Side-chain replacements in a nanobody directed at a bacterial nucleotidyltransferase

A glutamate near the C-terminus of the target, a bacterial nucleotidyltransferase, stood out in the modelled site because it formed salt bridges with two nanobody side chains at once. All structures and binding effects described here were computed; none was measured.

Target sequence: MSIDMERLAEICRRYQVRELALFGSVLRDDFSADSDVDVLVEFEPEAFVGLVHLGHLQEDLERVVGRRVDLVPKRGLKLFVRDTVLAEAEVIYAVSH

Starting nanobody: QVQLVESGGGLVRTGGSLRLSCAASGSLFGHPVMKWYRQAPGLQREWIATIFNAELIFYASSVEGRFTGSRENEETVYLYLNNLEPEDTAVYYCEVRIPAKKESYWGQGTQVTVSS

Numbering ran sequentially along each chain, without an antibody scheme. The glutamate, target Glu90, paired with binder Lys35 and Arg97. Beside it, the binder's CDR2 covered a hydrophobic patch and hydrogen-bonded along the target's N-terminal strand, while CDR1 met target Leu27, Arg28 and Asp29.

(1) Phe58Arg replaced a CDR2 ring that lay against target Ile3, Met5, Leu8, Leu22 and Ile92. This replacement within the binding region was predicted to strongly disfavor binding, and the starting design was retained. The mutant could not be placed on the target with confidence, probably because a charged group is costly to bury among hydrophobic side chains.

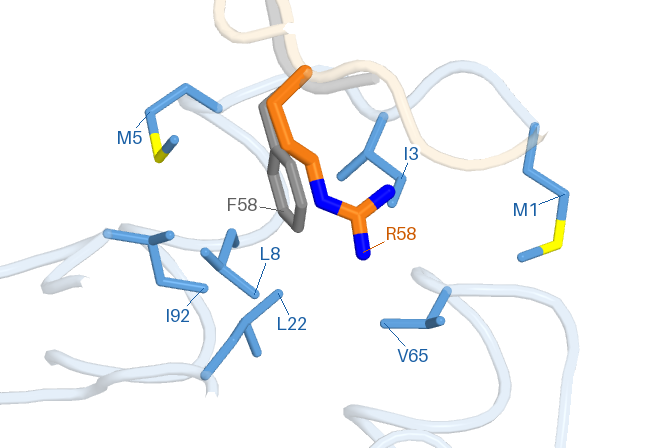
Phe58Arg overlaid on the earlier pose, with the old side chain gray, the new one orange and target residues, including Ile3, Met5 and Ile92, blue. In every panel, a dashed line is a polar contact in that particular model; the description keeps to bonds found in a majority of the models.

(2) Phe52Trp enlarged the CDR2 ring touching target Leu22, Val26, Leu27, Glu90 and Ile92. Scoring the mutant suggested poorer binding, and it was dropped. No reliable pose emerged; the indole may have been too bulky for a space that accommodated phenylalanine.

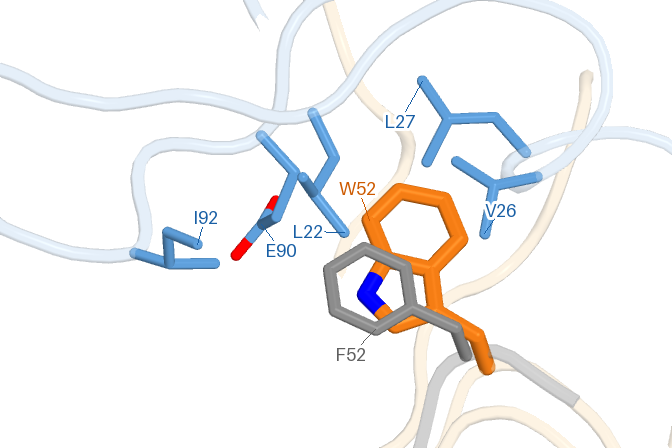
Phe52Trp overlaid on the earlier pose, with target Leu22, Val26, Leu27, Glu90 and Ile92.

(3) Phe58Ile put a branched aliphatic side chain in place of the ring contacting target Ile3, Met5, Leu8, Leu22 and Ile92. In short, binding was predicted to be about the same, and binder Phe58 stayed. Isoleucine still reached target Ile3, Met5 and Ile92, although some neighboring contacts were lost. Taken with the arginine mutant, this suggested that hydrophobicity mattered more here than aromaticity.

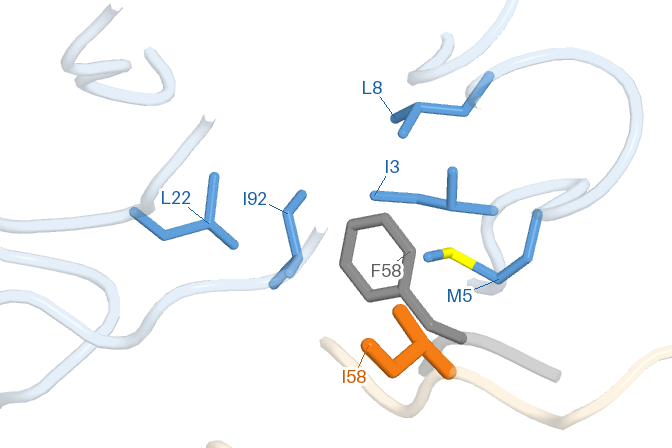
Phe58Ile with target Ile3, Met5, Leu8, Leu22 and Ile92.

(4) Ile57Pro altered a CDR2 residue whose backbone hydrogen-bonded to those of target Met1 and Ile3. The model suggested that this left affinity far lower than before, and the mutant was discarded. Its placement was uncertain. Proline lacks an amide hydrogen and restricts backbone angles, so it probably disrupted the strand pairing.

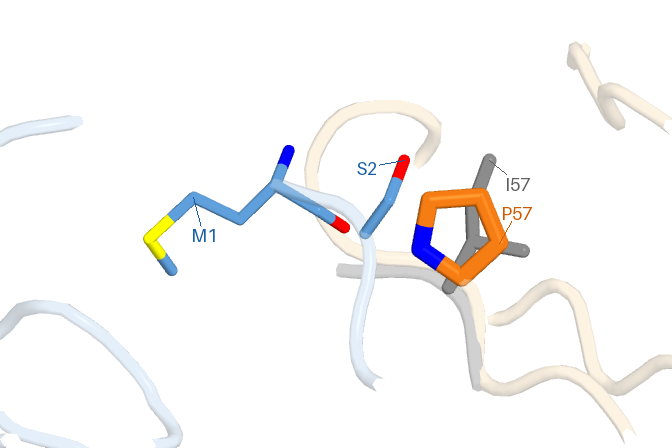
Ile57Pro overlaid on the earlier pose, with target Met1 and Ser2.

(5) Phe29Ser removed a CDR1 ring that had no persistent contact with the target. The replacement was predicted to favor binding, and the mutant became the best design so far. Serine made no lasting contact either; elsewhere, binder Glu55 reached target Ala33 and binder Val33 left target Glu90. These shifts did not explain the gain.

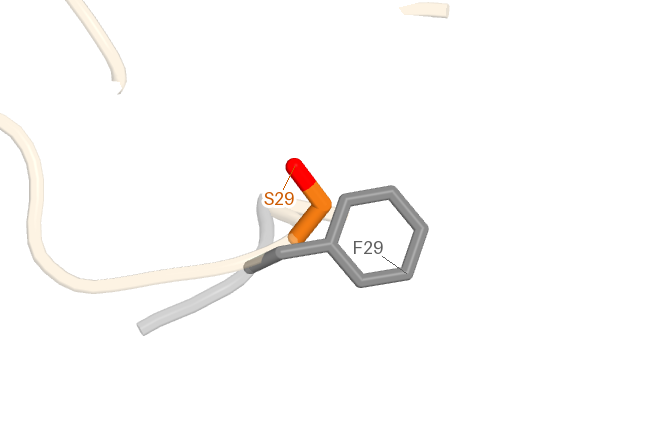
Phe29Ser, with no target residue near enough to be drawn.

(6) Leu56Ile moved the branch point of a CDR2 side chain that, in the best design so far, touched target Ile3. Scoring suggested essentially unchanged binding, so leucine was kept. Isoleucine lay instead against target Val26, Phe31 and Val37, apparently trading one hydrophobic arrangement for a comparable one.

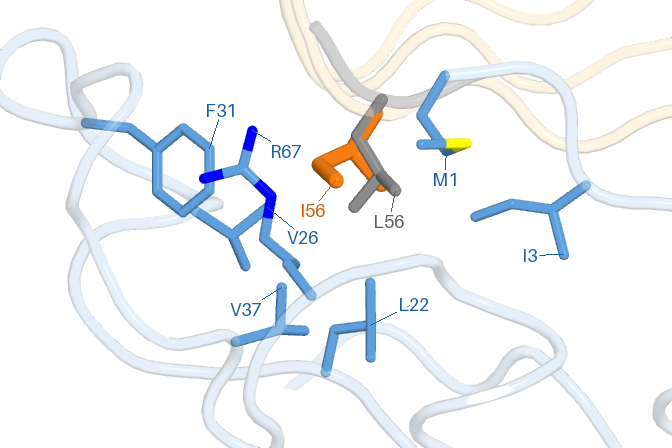
Leu56Ile with target residues including Ile3, Val26, Phe31 and Val37.

(7) Asn53Arg lengthened a CDR2 residue that hydrogen-bonded to the backbone of target Val26 and rested on target Phe31. The prediction, in brief, was better binding, and the replacement was carried forward. Arginine bonded to the target backbone at Ser25, Val26 and Arg28 while lying against Val26 and Phe31. Its reach and multiple donors probably suited the carbonyls exposed where this short helix ended.

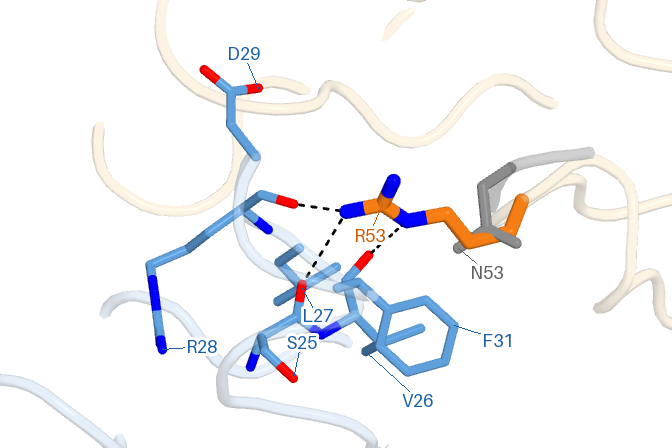
Asn53Arg with target Ser25 to Asp29 and Phe31.

(8) Leu56Gly deleted the CDR2 side chain that now contacted target Val37. The model put affinity far lower than before, and leucine was retained. No dependable pose was found. Since isoleucine had been tolerated, the likely cause was lost hydrophobic bulk, or added flexibility beside the paired strand.

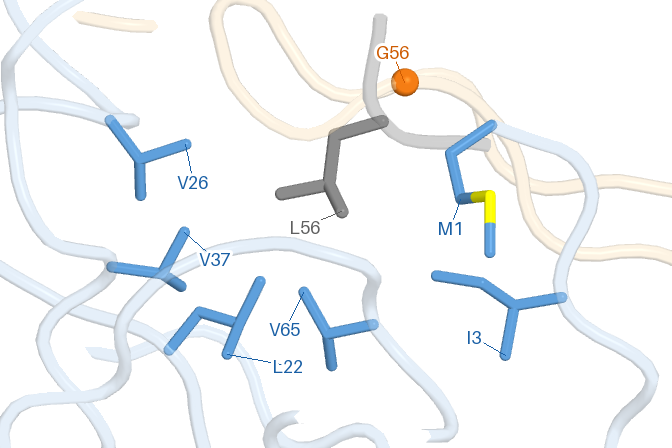
Leu56Gly overlaid on the earlier pose, with target residues including Ile3, Val26, Val37 and Val65.

(9) Glu55Asp shortened an acidic CDR2 residue whose backbone paired with that of target Met1. This change within the binding region was computed to favor binding and was adopted. Aspartate preserved the backbone bond and added a salt bridge to target Arg67, perhaps because the shorter side chain positioned its carboxylate more suitably.

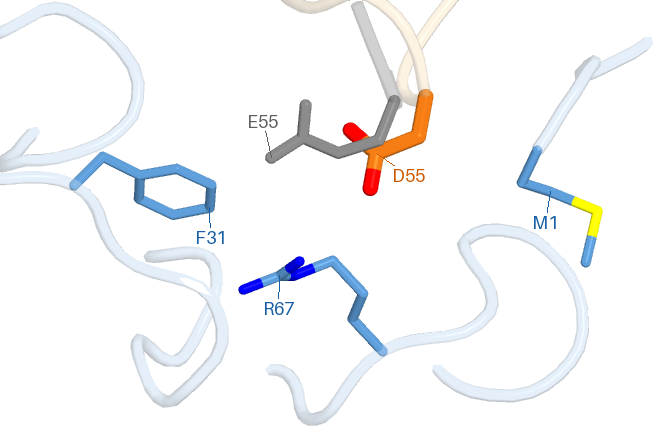
Glu55Asp with target Met1, Phe31 and Arg67.

(10) Pro32Asn replaced a CDR1 proline that made no consistent target contact. Scoring suggested better binding, making this the best design so far. The asparagine took over from binder His31 a backbone hydrogen bond with target Leu27. Binder His31 now engaged target Glu88, and binder Gly30 paired with the backbone of target Asp29. Removing proline plausibly let the loop settle against the target, outweighing the loss of the bond from binder Arg53 to target Val26 and of the salt bridge to target Arg67.

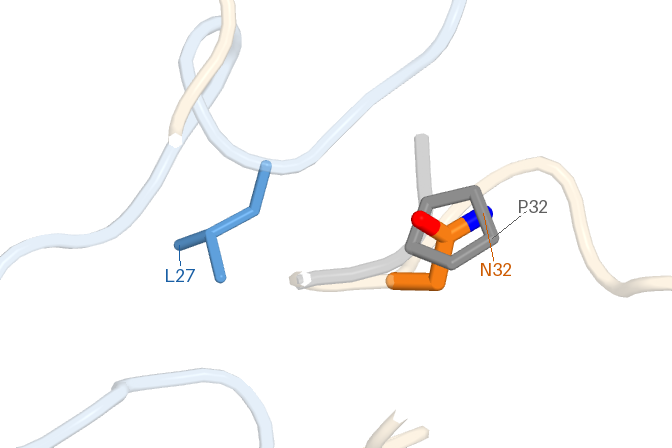
Pro32Asn with target Leu27.

(11) Gly30Val added a branched side chain where the CDR1 backbone bonded to target Asp29. Put briefly, much worse binding was predicted, and glycine stayed. Valine held no stable contact, binder His31 lost target Glu88, and binder Asn32 lost its bond to target Leu27, although some earlier contacts returned elsewhere. The loop arrangement probably depended on glycine's small size or backbone freedom.

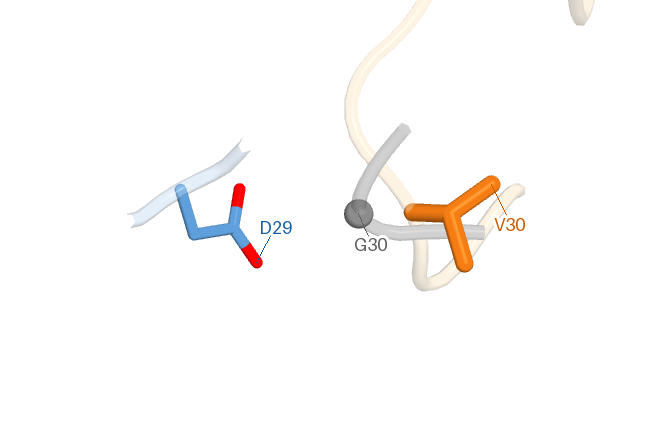
Gly30Val with target Asp29.

(12) His31Leu/Leu56Ile/Pro99Lys changed all three CDRs. The histidine had touched target Leu27, Arg28 and Glu88, hydrogen-bonding to the backbone of the last; the leucine had touched target Ile3, Val37 and Val65; and the proline, target Glu88. The model suggested that the combination lowered affinity, and it was not kept. Binder Leu31 retained the packing without the hydrogen bond, binder Ile56 moved to target Val26 and Phe31, and binder Lys99 gained a salt bridge to target Glu90 and a bond to the backbone of target Ala89. Lost polar contacts in CDR1 may have outweighed these gains, but no single replacement could be blamed.

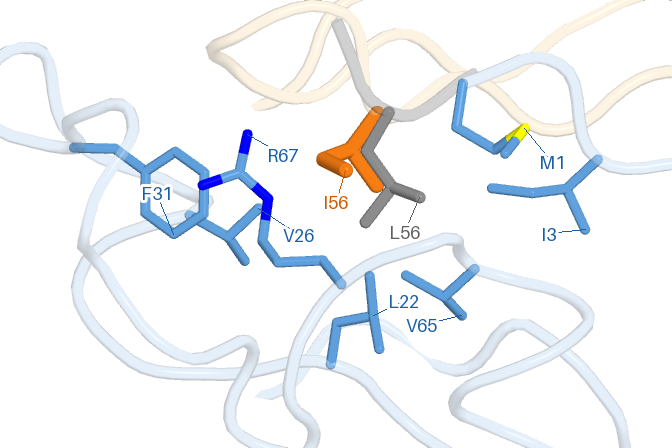
Leu56Ile in the triple mutant, with target residues including Ile3, Val26, Phe31 and Val65.

(13) Ala54Gly/Leu56Ile/Pro99Lys combined two of those replacements with the trimming of a CDR2 alanine that rested on target Phe31. As before, the leucine had contacted target Ile3, Val37 and Val65, and the proline target Glu88. Together the replacements were predicted to favor binding, and all three were carried forward. Binder Gly54 only grazed target Phe31 and Arg67, while binder Ile56 lay against target Phe31 and Val65. Binder Lys99 again bonded to target Ala89 and Glu90, and binder His31 hydrogen-bonded to target Arg28 and Glu88. Lysine plausibly suited this acidic edge, but it was also present in the preceding mutant, so the difference could have come from keeping histidine, introducing glycine, or both.

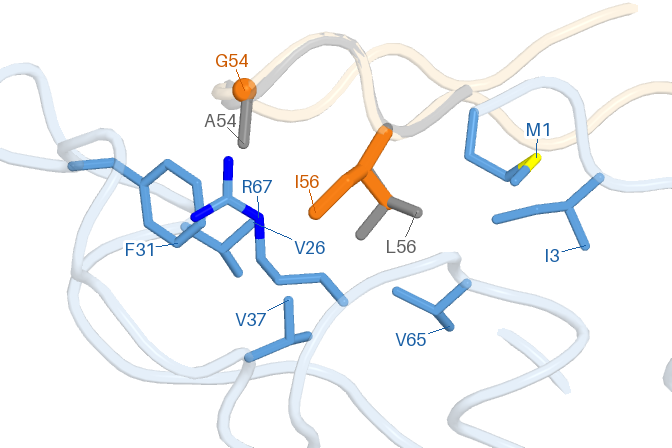
Leu56Ile and Ala54Gly with target residues including Phe31, Val37, Val65 and Arg67.

(14) Phe52Tyr added a hydroxyl to the CDR2 ring seated among target Leu22, Val26, Leu27, Glu90 and Ile92. Scoring suggested much poorer binding, and phenylalanine was retained. Tyrosine lost target Val26 and Ile92, and binder Phe58 lost target Leu22. As with tryptophan, the likely explanation was a snug, largely nonpolar pocket with little tolerance for extra size or polarity.

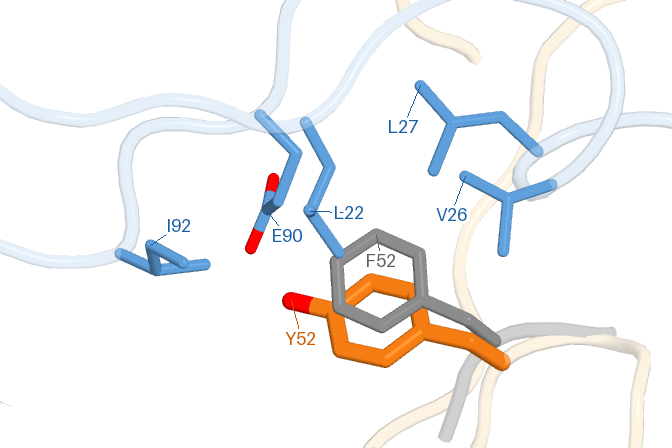
Phe52Tyr with target Leu22, Val26, Leu27, Glu90 and Ile92.

(15) Lys99His exchanged the CDR3 lysine that touched target Leu27 and Glu88, bonded to the backbone of target Ala89 and formed a salt bridge with target Glu90. The short version of the prediction was little or no change in binding, so lysine stayed. Histidine kept the packing and hydrogen-bonded to target Glu90, suggesting that a polar donor could stand in for a full positive charge.

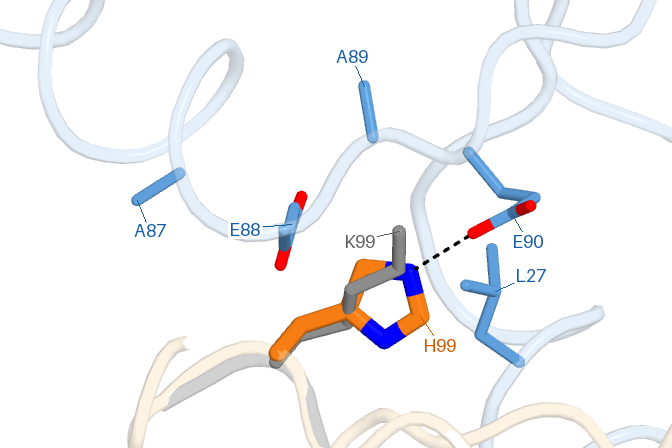
Lys99His with target Leu27 and Ala87 to Glu90.

(16) His31Ser shrank the CDR1 residue that lay against target Leu27, Arg28 and Glu88 and hydrogen-bonded to the latter two. The model left affinity about where it was, and histidine was kept. Serine retained only a hydrogen bond to target Glu88, while binder Arg53 gained contact with target Leu27. Hydrogen bonding may thus have mattered more than bulk, a reading consistent with the triple mutant that carried leucine here.

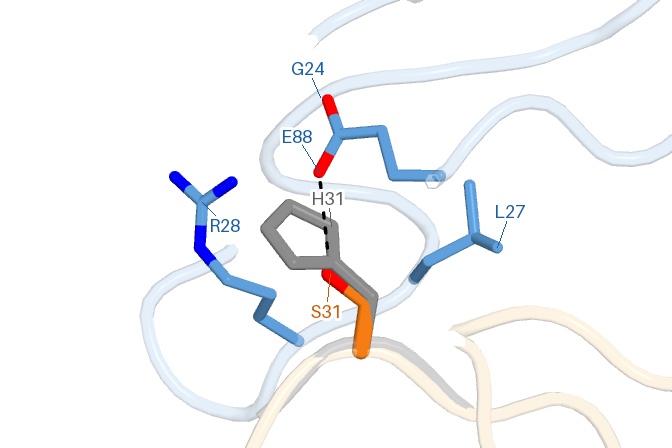
His31Ser with target Gly24, Leu27, Arg28 and Glu88.

The best design overall was mutant 13, which carried Phe29Ser/Pro32Asn/Asn53Arg/Ala54Gly/Glu55Asp/Leu56Ile/Pro99Lys. It was predicted to bind far better than the starting nanobody, and its interface was modelled with confidence.

Final sequence: QVQLVESGGGLVRTGGSLRLSCAASGSLSGHNVMKWYRQAPGLQREWIATIFRGDIIFYASSVEGRFTGSRENEETVYLYLNNLEPEDTAVYYCEVRIKAKKESYWGQGTQVTVSS

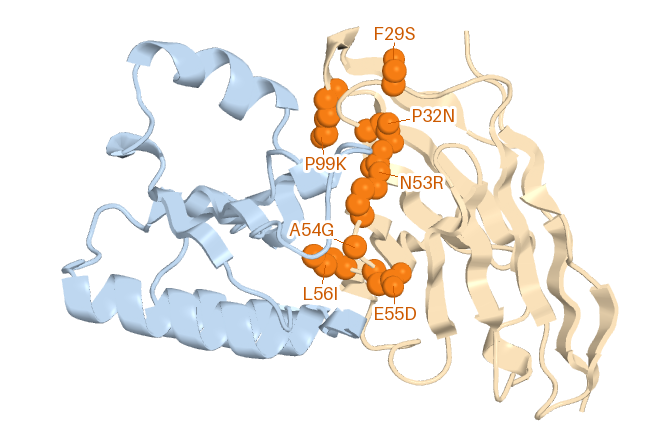
The final complex, with the target pale blue, the binder pale orange and side chains that differ from the start as orange spheres.

The predictions favored a binder anchored by CDR2, with the backbone at positions 55, 57 and 59 paired along target Met1, Ile3 and Met5. Over the hydrophobic patch they favored phenylalanine at binder position 52, phenylalanine or isoleucine at 58, and leucine or isoleucine at 56. Around this core, they favored arginine at binder position 53 to meet the target's backbone carbonyls, and a CDR1 with Gly30, Asn32 and a hydrogen-bonding side chain at 31. Target Glu90 was met by binder Lys35 and Arg97, neither of which was varied, and by lysine or histidine at 99. Binder Ser29 and Asp55 were also preferred, for less certain reasons: the first made no lasting contact, and the salt bridge of the second did not persist.

The predictions disfavored larger or more polar rings at binder position 52, arginine at 58, proline at 57, glycine at 56 and valine at 30.